# Fitting a minibinder to the helices of a DUF3077 protein

The site on this DUF3077 domain-containing protein from Pseudomonas is almost all helix. Bulky hydrophobic residues alternate with small alanines and glycines, with polar and charged groups scattered among them. A 76-residue minibinder has to cover this uneven surface without leaving gaps or stranding charges away from water.

Target sequence: MTDSEHSPDTDPHAPRRPSSIFLIDPDIDNHTLLEHACVSLASANVMAMDFARYLKGSQSDTLVGIQQLIMLGELAVNRALDKLDPP

Starting binder: DEEIKEQIIEDIEELEEIKEKTPHNPPIRRVIEIVIKALKLLLKLMKDDDDDDEEYEDELEEIARDFKEFEEAIDS

In silico complex, binder last:
């Protein structure tokens, strides 16, 4: 009985990136595609934060504005998903 | 530095594919179009340091207005 726990089920630390998973699974519905779009947007926001460390002056302010637009995009995608599911 | 640009390019390509795979659902298509504009602006900033002029400000304002109009259309 103690041997049934041979290994964990999943690796929660596996990197989440846009990958060919979308291309391999032709049965992905629109809801799943948009959830992956949200992940892609979050990844872009993190990468923009990393890039911000190399910017100076007005370029940094511009990047912050773009990051705010990306965050608004995540919110907007989630609101669009709410509209898709009911109908 | 180059890895970050390549990741953003891949995200844009993925979003364009998602837009084309989405059926005729105007809210979903619209929001993805606006997000792609924001990511392309980010990529433009990362490629060229000479263009920190009013074109960025005009595009930022246009995209922000697009999001505001989108949110108002969904909330109504």
């Amino acid at each position: 009985m103690t041997d049934s726990e041979h290994s964990p089920d999943t690796d929660p630390h596996a990197p989440r990136r846009p990958s060919s998973i979308f291309l391999i699974d032709p049965d992905i519905d629109n809801h799943t595609l948009l959830e992956h779009a949200c992940v892609s947007l979050a990844s872009a926001n993190v990468m923009a934060m990393d890039f911000a460390r190399y910017l100076k002056g007005s370029q940094s302010d511009t990047l912050v504005g773009i990051q705010q637009l990306i965050m608004l995009g995540e919110l907007a995608v989630n609101r669009a998903l709410d509209k898709l599911d009911p109908p | 530095d180059e890895e970050i640009k390549e990741q953003i390019i891949e995200d844009i390509e993925e979003l364009e594919e998602i837009k084309e795979k989405t059926p005729h659902n105007p809210p979903i298509r619209r929001v993805i179009e606006i997000v792609i504009k924001a990511l392309k602006l980010l990529l433009k900033l990362m490629k060229d340091d000479d263009d920190d002029d009013e074109e960025y400000e005009d595009e930022l304002e246009e995209i922000a207005r697009d999001f505001k109009e989108f949110e108002e259309a969904i909330d109504s």

Every structure and outcome here is a computed view of the interface, not a laboratory result. The starting binder, which has no reliably predicted position on the target, is the first running best.

## Helix 2 and its neighbours

Trial 1. Under Val31Leu + Val35Leu, predicted binding to the target is worse. Both changes add a carbon to a hydrophobic side chain in binder helix 2. Neither design settles into a dependable pose, so contacts cannot explain the result, and the start remains the running best.

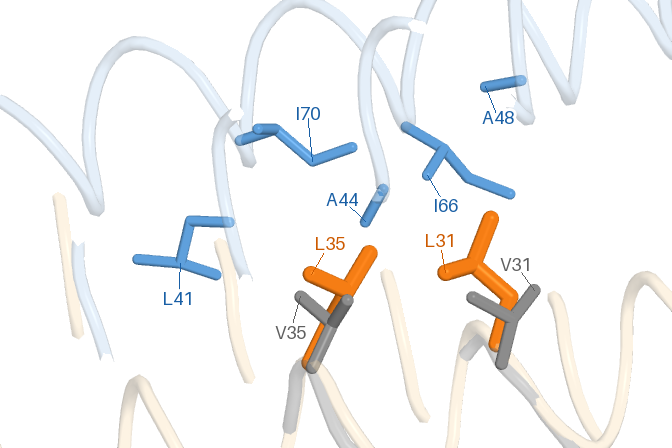
Val31Leu + Val35Leu near target Leu41, Ala44 and Ile66, with the old binder laid onto the new pose, old side chains gray, new ones orange and target residues blue. In every panel, a dashed line is a polar contact in that particular model; the text counts only contacts that most of the models share.

Trial 2. Glu14Met + Ile28Met may render the binder less potent at binding the target than the running best. Flexible methionines replace an acid in helix 1 and a rigid, branched side chain in helix 2. The placement stays uncertain, and both changes are dropped.

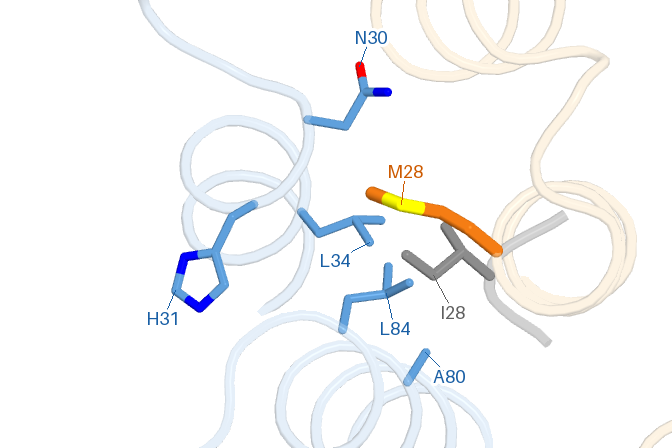
Ile28Met with target Asn30, Leu34, Ala80 and Leu84.

Trial 3. The Asp11Leu + Leu45Val variant is expected to lose affinity for the target. Helix 1 trades a charge for a hydrocarbon, while helix 2 gets a shorter side chain that is generally less suited to helices. No trustworthy contacts point to a cause, and the start stays.

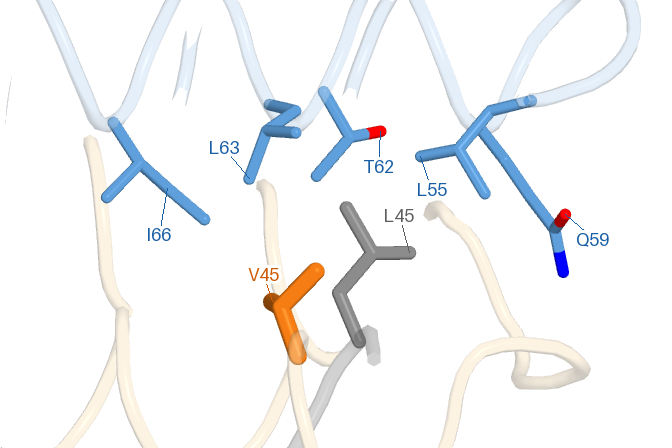
Leu45Val with target Gln59, Thr62, Leu63 and Ile66.

Trial 4. On this prediction, Leu39Phe + Leu45Tyr would make binding weaker. Two leucines in binder helix 2 become aromatic rings, which offer more surface but need more room. With the pose unresolved, crowding is only a guess. The leucines stay.

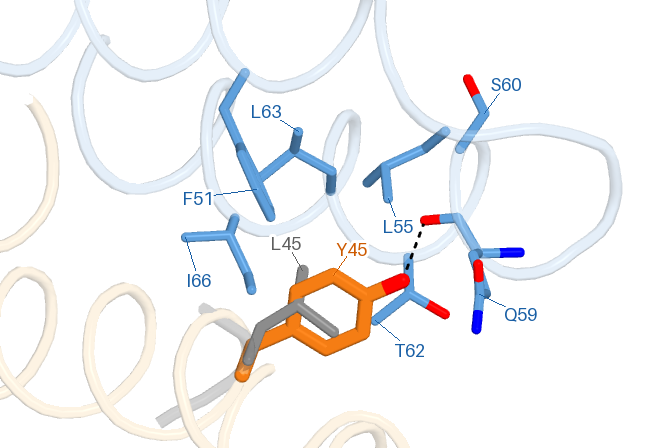
Leu45Tyr with target Phe51, Leu55, Thr62 and Ile66.

Trial 5. After Met46Ile + Asp52Ile, the modelled binder holds the target more loosely than the running best does. One isoleucine stiffens a side chain in helix 2, and the other removes a charge from the following loop. No clear interface emerges, and neither is kept.

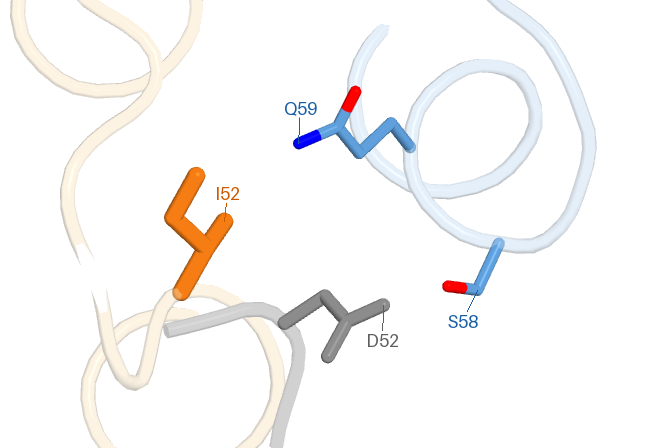
Asp52Ile with target Ser58 and Gln59.

Trial 6. Under Leu41Arg + Asp52Glu, computed binding is worse. The binder gains a positive charge in helix 2 and a longer acid in the loop. Burying arginine would be costly, but the structure is too uncertain to show whether that happens. The pair is discarded.

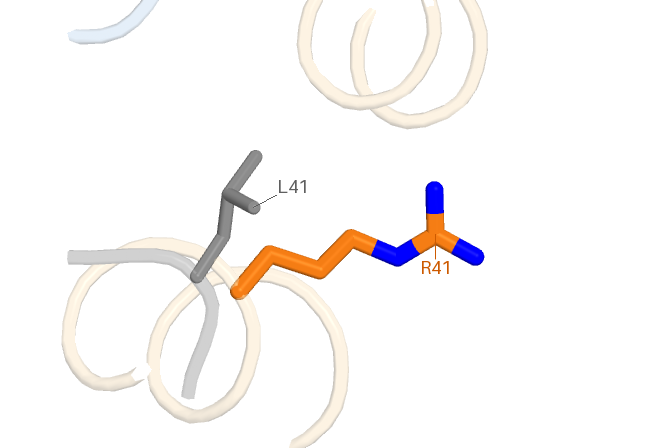
Leu41Arg, with the old binder laid onto the new pose and no target residue close enough to draw.

## The flanking helices

Trial 7. Lys21Thr + Tyr56Glu is predicted to leave the binder less potent at binding than the running best. Helix 1 loses a long cationic side chain and helix 3 swaps a ring for an acid, making an acidic binder more negative still. Its position remains undefined, and the changes are set aside.

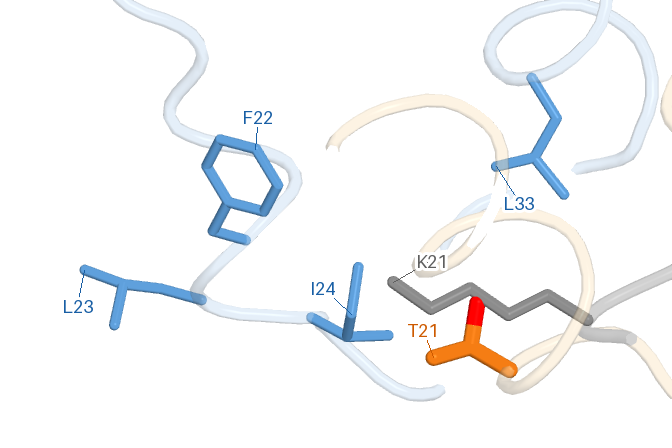
Lys21Thr with target Phe22, Ile24 and Leu33.

Trial 8. The Leu41Lys + Ile63Leu variant is predicted to lose affinity and is not kept. Ile63Leu merely moves a branch point in binder helix 3, whereas Leu41Lys again charges helix 2. Both trials with a cation there fare worse, which hints that the position prefers a hydrocarbon, though each carries a second change and lacks a reliable pose.

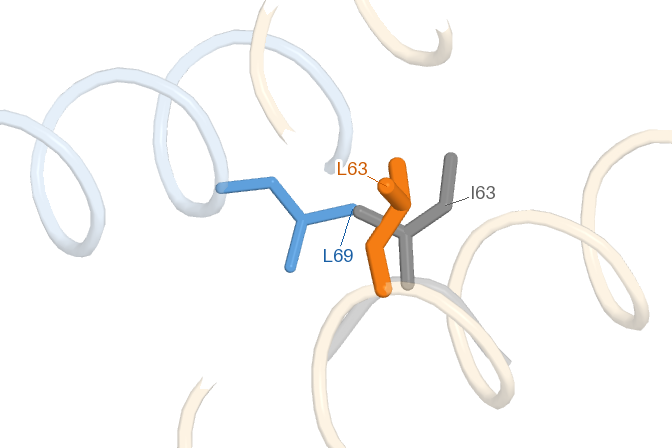
Ile63Leu with target Leu69, the old binder laid onto the new pose.

Trial 9. On this prediction, Gln7Glu + Ala64Val would weaken binding. An amide in binder helix 1 becomes an acid, and a helix-favoring alanine in helix 3 becomes a branched valine. There are no dependable contacts to interpret, and the start stands.

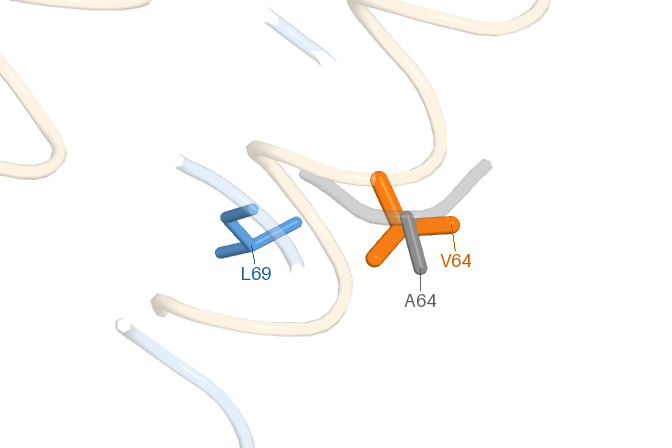
Ala64Val with target Leu69.

Trial 10. After Glu14Phe + Ala64Met, the binder is expected to grip more loosely than the running best. Helices 1 and 3 both gain hydrophobic bulk, yet the binder still finds no definite place on the target. Neither change is carried forward.

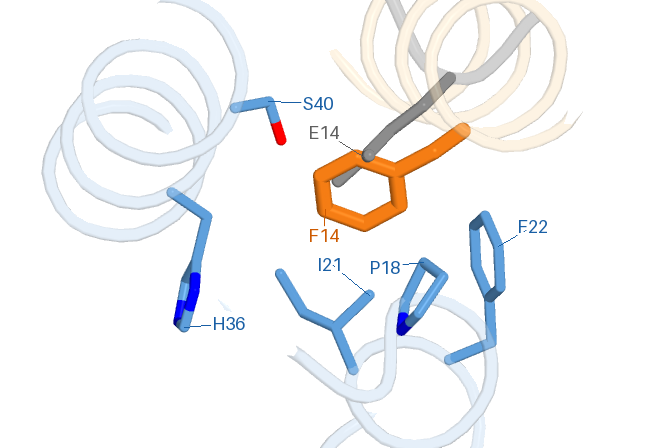
Glu14Phe with target Phe22, His36 and Ser40.

Trial 11. Under Ile32Met + Glu71Phe, predicted binding is far better, and the pair becomes the running best. A well-defined pose now appears. Binder Met32, in helix 2, rests on target Ala37, whose small side chain leaves room for a long, adaptable partner. Binder Phe71, in helix 3, lies against target Leu72, Leu75, Ala76 and Arg79.

A ring plausibly suits this largely nonpolar patch better than glutamate, which pays heavily to shed water, and arginine can contribute its hydrocarbon stem or flat head. Because the changes arrive together, neither can take the credit alone.

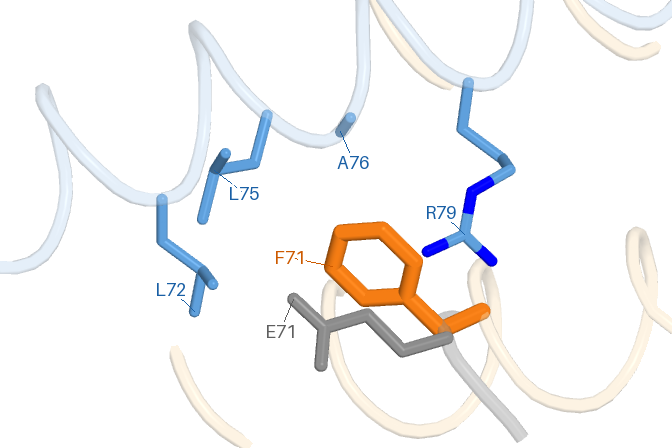
Glu71Phe with target Leu72, Leu75, Ala76 and Arg79.

Trial 12. Ala64Gly + Phe67Leu is predicted to leave the binder about as potent at binding as the running best, which stays in place. In binder helix 3, Gly64 grazes target Leu69 just as alanine does. Phe67 spans target Leu69, Leu72, Gly73 and Ala76, while leucine reaches only the first two.

Binder Phe71 also loses touch with target Leu72 and Arg79, and binder Asp53 loses its hydrogen bond to target Ser58. The contacts would suggest a loss and do not explain the tie, though this stretch evidently tolerates some trimming in the model.

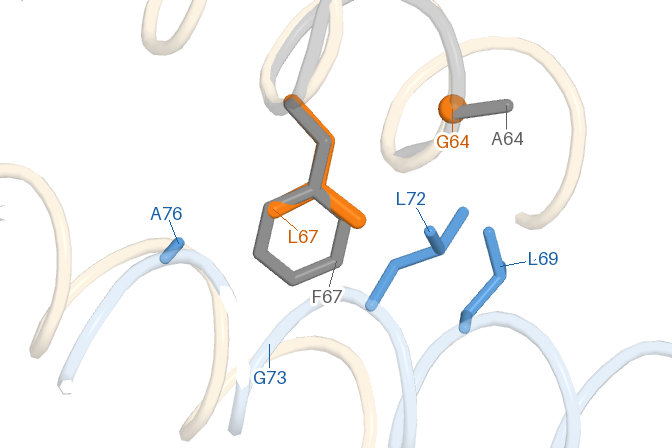
Ala64Gly + Phe67Leu with target Leu69, Leu72, Gly73 and Ala76.

Trial 13. The Asp1Ser + Asp53Gln variant is expected to gain affinity, and it becomes the running best. At the binder's N terminus, serine brushes target Phe51 as lightly as aspartate does. In binder helix 3, Asp53 hydrogen-bonds to target Ser58, whereas the longer Gln53 leans on that serine and bonds to target Thr62. Binder Leu39 also picks up target Ala44.

A neutral amide may suit these hydroxyls because it can donate and accept hydrogen bonds without burying a charge. Removing two acids could also ease repulsion from a target that is itself acidic overall. The two contributions cannot be separated.

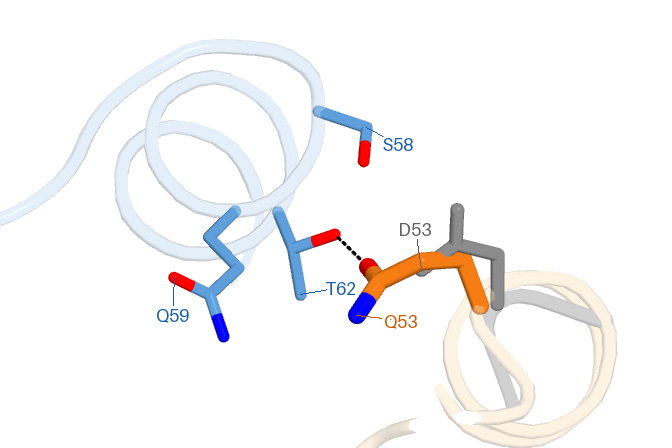
Asp53Gln with target Ser58, Gln59 and Thr62.

## Along the target's helical faces

Trial 14. On this prediction, Glu14Pro + Leu15His would make binding far weaker. In binder helix 1, Glu14 hydrogen-bonds to target His36, and proline exchanges that bond for contact with target Phe22. Leu15 covers target Ala37 and Ser40, but histidine keeps only Ala37. Binder Ile18 and Met32 both lose target Ala37, and binder Leu39 loses target Ala44.

Proline lacks the backbone NH that a helix needs, and histidine brings polar atoms to a nonpolar contact. Either could unsettle the packing, and the spread of losses suggests more than local damage. Both are rejected.

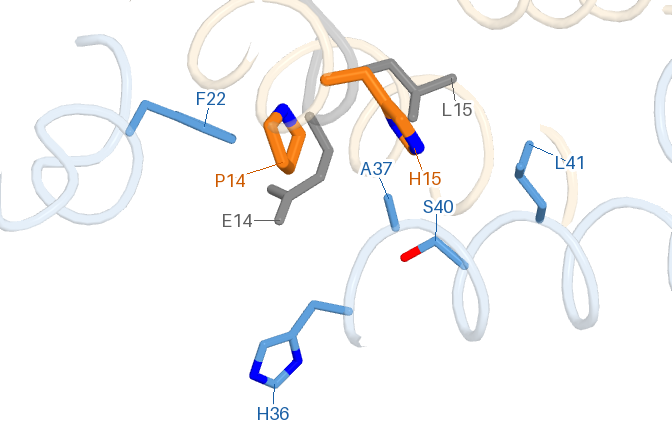
Glu14Pro + Leu15His with target Phe22, His36, Ala37 and Ser40.

Trial 15. After Val35Leu + Gln53Ile, the modelled binder holds on more loosely than the running best, so the pair is dropped. Binder Leu35 meets target Leu41 and Gly73 just as valine does, gaining no partner for its extra bulk. Binder Ile53 still touches target Ser58 but cannot hydrogen-bond to target Thr62.

The missing bond is the visible explanation. However, Val35Leu also appears in the weaker variant of trial 1, so it may share the blame.

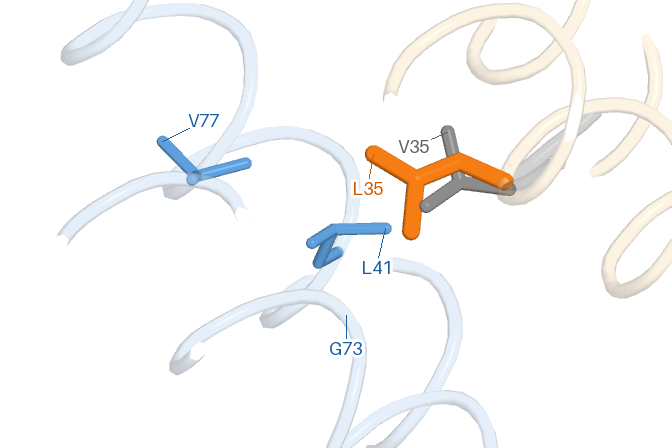
Val35Leu with target Leu41, Gly73 and Val77.

Trial 16. Under Asp11Arg + Val31Leu, computed binding is better, and this becomes the running best. In binder helix 1, Asp11 touches target Ser40 and hydrogen-bonds to target Ser43 and the backbone of target Ala44. Arginine retains only the Ser40 contact. In helix 2, Leu31 sits on target Ala76 and Val77, as valine does. Binder Ile28 loses target Leu84, and binder Val35 loses target Gly73.

These contacts do not explain the gain. Arginine might offset the excess negative charge on both chains, or leucine might fill its space more snugly. Val31Leu is also part of trial 1, so its partner change or the surrounding design seems to matter.

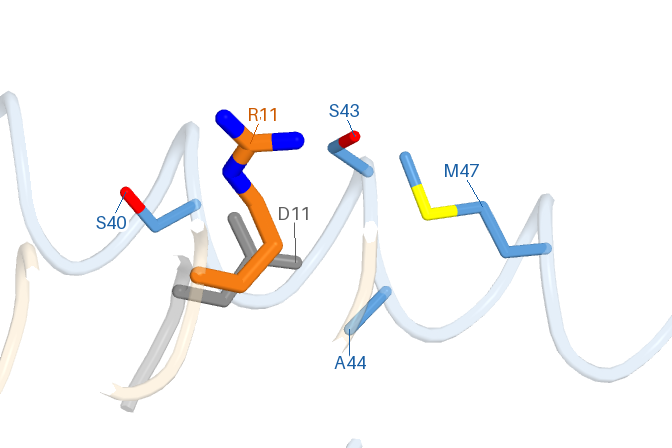
Asp11Arg with target Ser40, Ser43, Ala44 and Met47.

Trial 17. Ile8Glu + Leu60Ala is predicted to render the binder far less potent at binding than the running best. In helix 1, binder Ile8 covers target Ala44 and Met47, while glutamate keeps only Met47. In helix 3, binder Leu60 fits against target Gly65, Ile66 and Leu69, while alanine only skims Leu69.

Binder Ile4 lets go of target Asp50 and Phe51, and binder Gln7 of target Met47. New contacts from binder Leu15 to target His36, and from binder Thr22 to target Asp29 and Asn30, suggest that helix 1 shifts. A charge on one nonpolar patch and a gap over another are the likely costs. Neither change is kept.

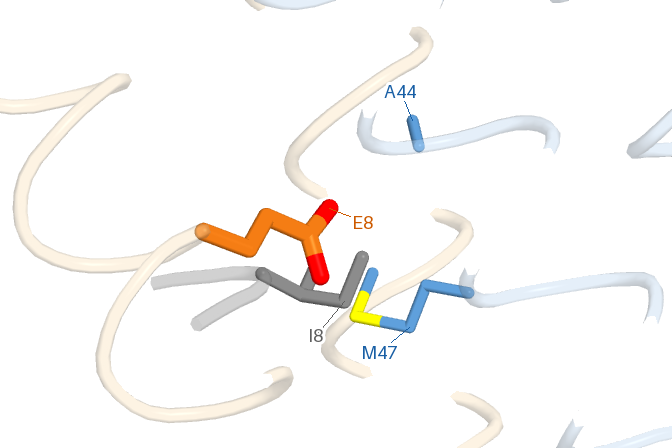
Ile8Glu with target Ala44 and Met47.

Trial 18. The Ile4Met + Met32Val variant is expected to lose a great deal of affinity and is discarded. In the running best, binder Ile4 in helix 1 lies on target Met47, Asp50 and Phe51, and binder Met32 in helix 2 reaches target Ala37. With the changes, the pose as a whole becomes uncertain.

Position 32 has a branched isoleucine or valine in every design without a defined pose, so methionine's reach or flexibility may matter. Still, no trial changes it alone, and losing the shape of Ile4 may contribute.

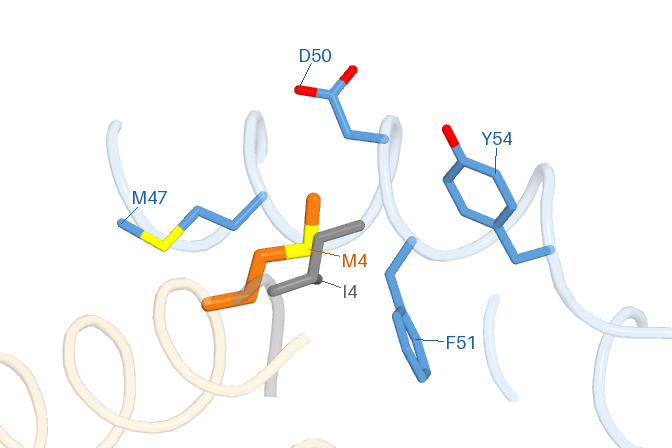
Ile4Met with target Met47, Asp50, Phe51 and Tyr54.

## The whole interface

The best design is that of trial 16, carrying Asp1Ser + Asp11Arg + Val31Leu + Ile32Met + Asp53Gln + Glu71Phe. Its interface is confidently modelled, and it is predicted to bind far better than the start.

Final binder: SEEIKEQIIERIEELEEIKEKTPHNPPIRRLMEIVIKALKLLLKLMKDDDDDQEEYEDELEEIARDFKEFFEAIDS

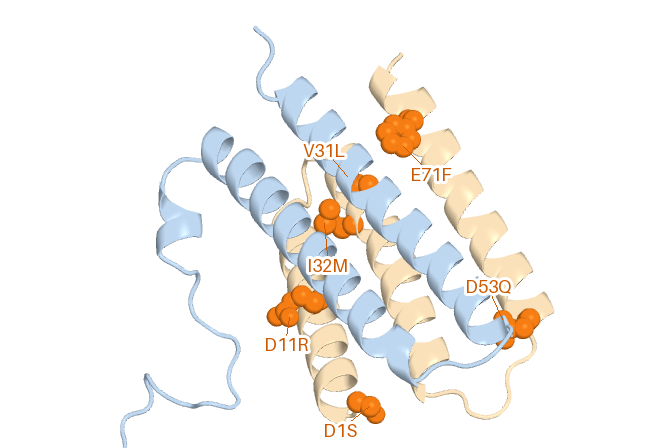
The final complex, with the target pale blue, the binder pale orange and side chains that differ from the start as orange spheres.

The predictions favor a broad hydrophobic face built from three binder helices. In helix 1, that means aliphatic side chains: binder Ile4 and Ile8 over target Ala44, Met47 and Phe51, and binder Leu15 and Ile18 around target Ala37. In helix 2, binder Met32 also reaches Ala37, Leu31 covers target Ala76 and Val77, and Val35 and Leu39 meet target Leu41. Binder Leu41, Leu42 and Leu45 gather around target Ile66. In helix 3, binder Leu60 covers target Gly65, Ile66 and Leu69, and the Phe71 ring covers target Leu72, Leu75, Ala76 and Arg79. Binder position 67 appears to accept phenylalanine or leucine.

Polar side chains fit where they find partners: binder Gln53 with target Thr62, binder Glu14 now with target Ser40, and binder Asp75 in a salt bridge with target Arg79. Fewer unpaired acids may also help.

With the caution that every change is tested in a pair, the predictions argue against proline within helix 1, charged or polar groups at binder positions 8, 15 and 41, shortening positions 32 and 60, and a purely nonpolar residue at 53. They favor hydrophobic bulk that matches the target's contours over bulk added for its own sake.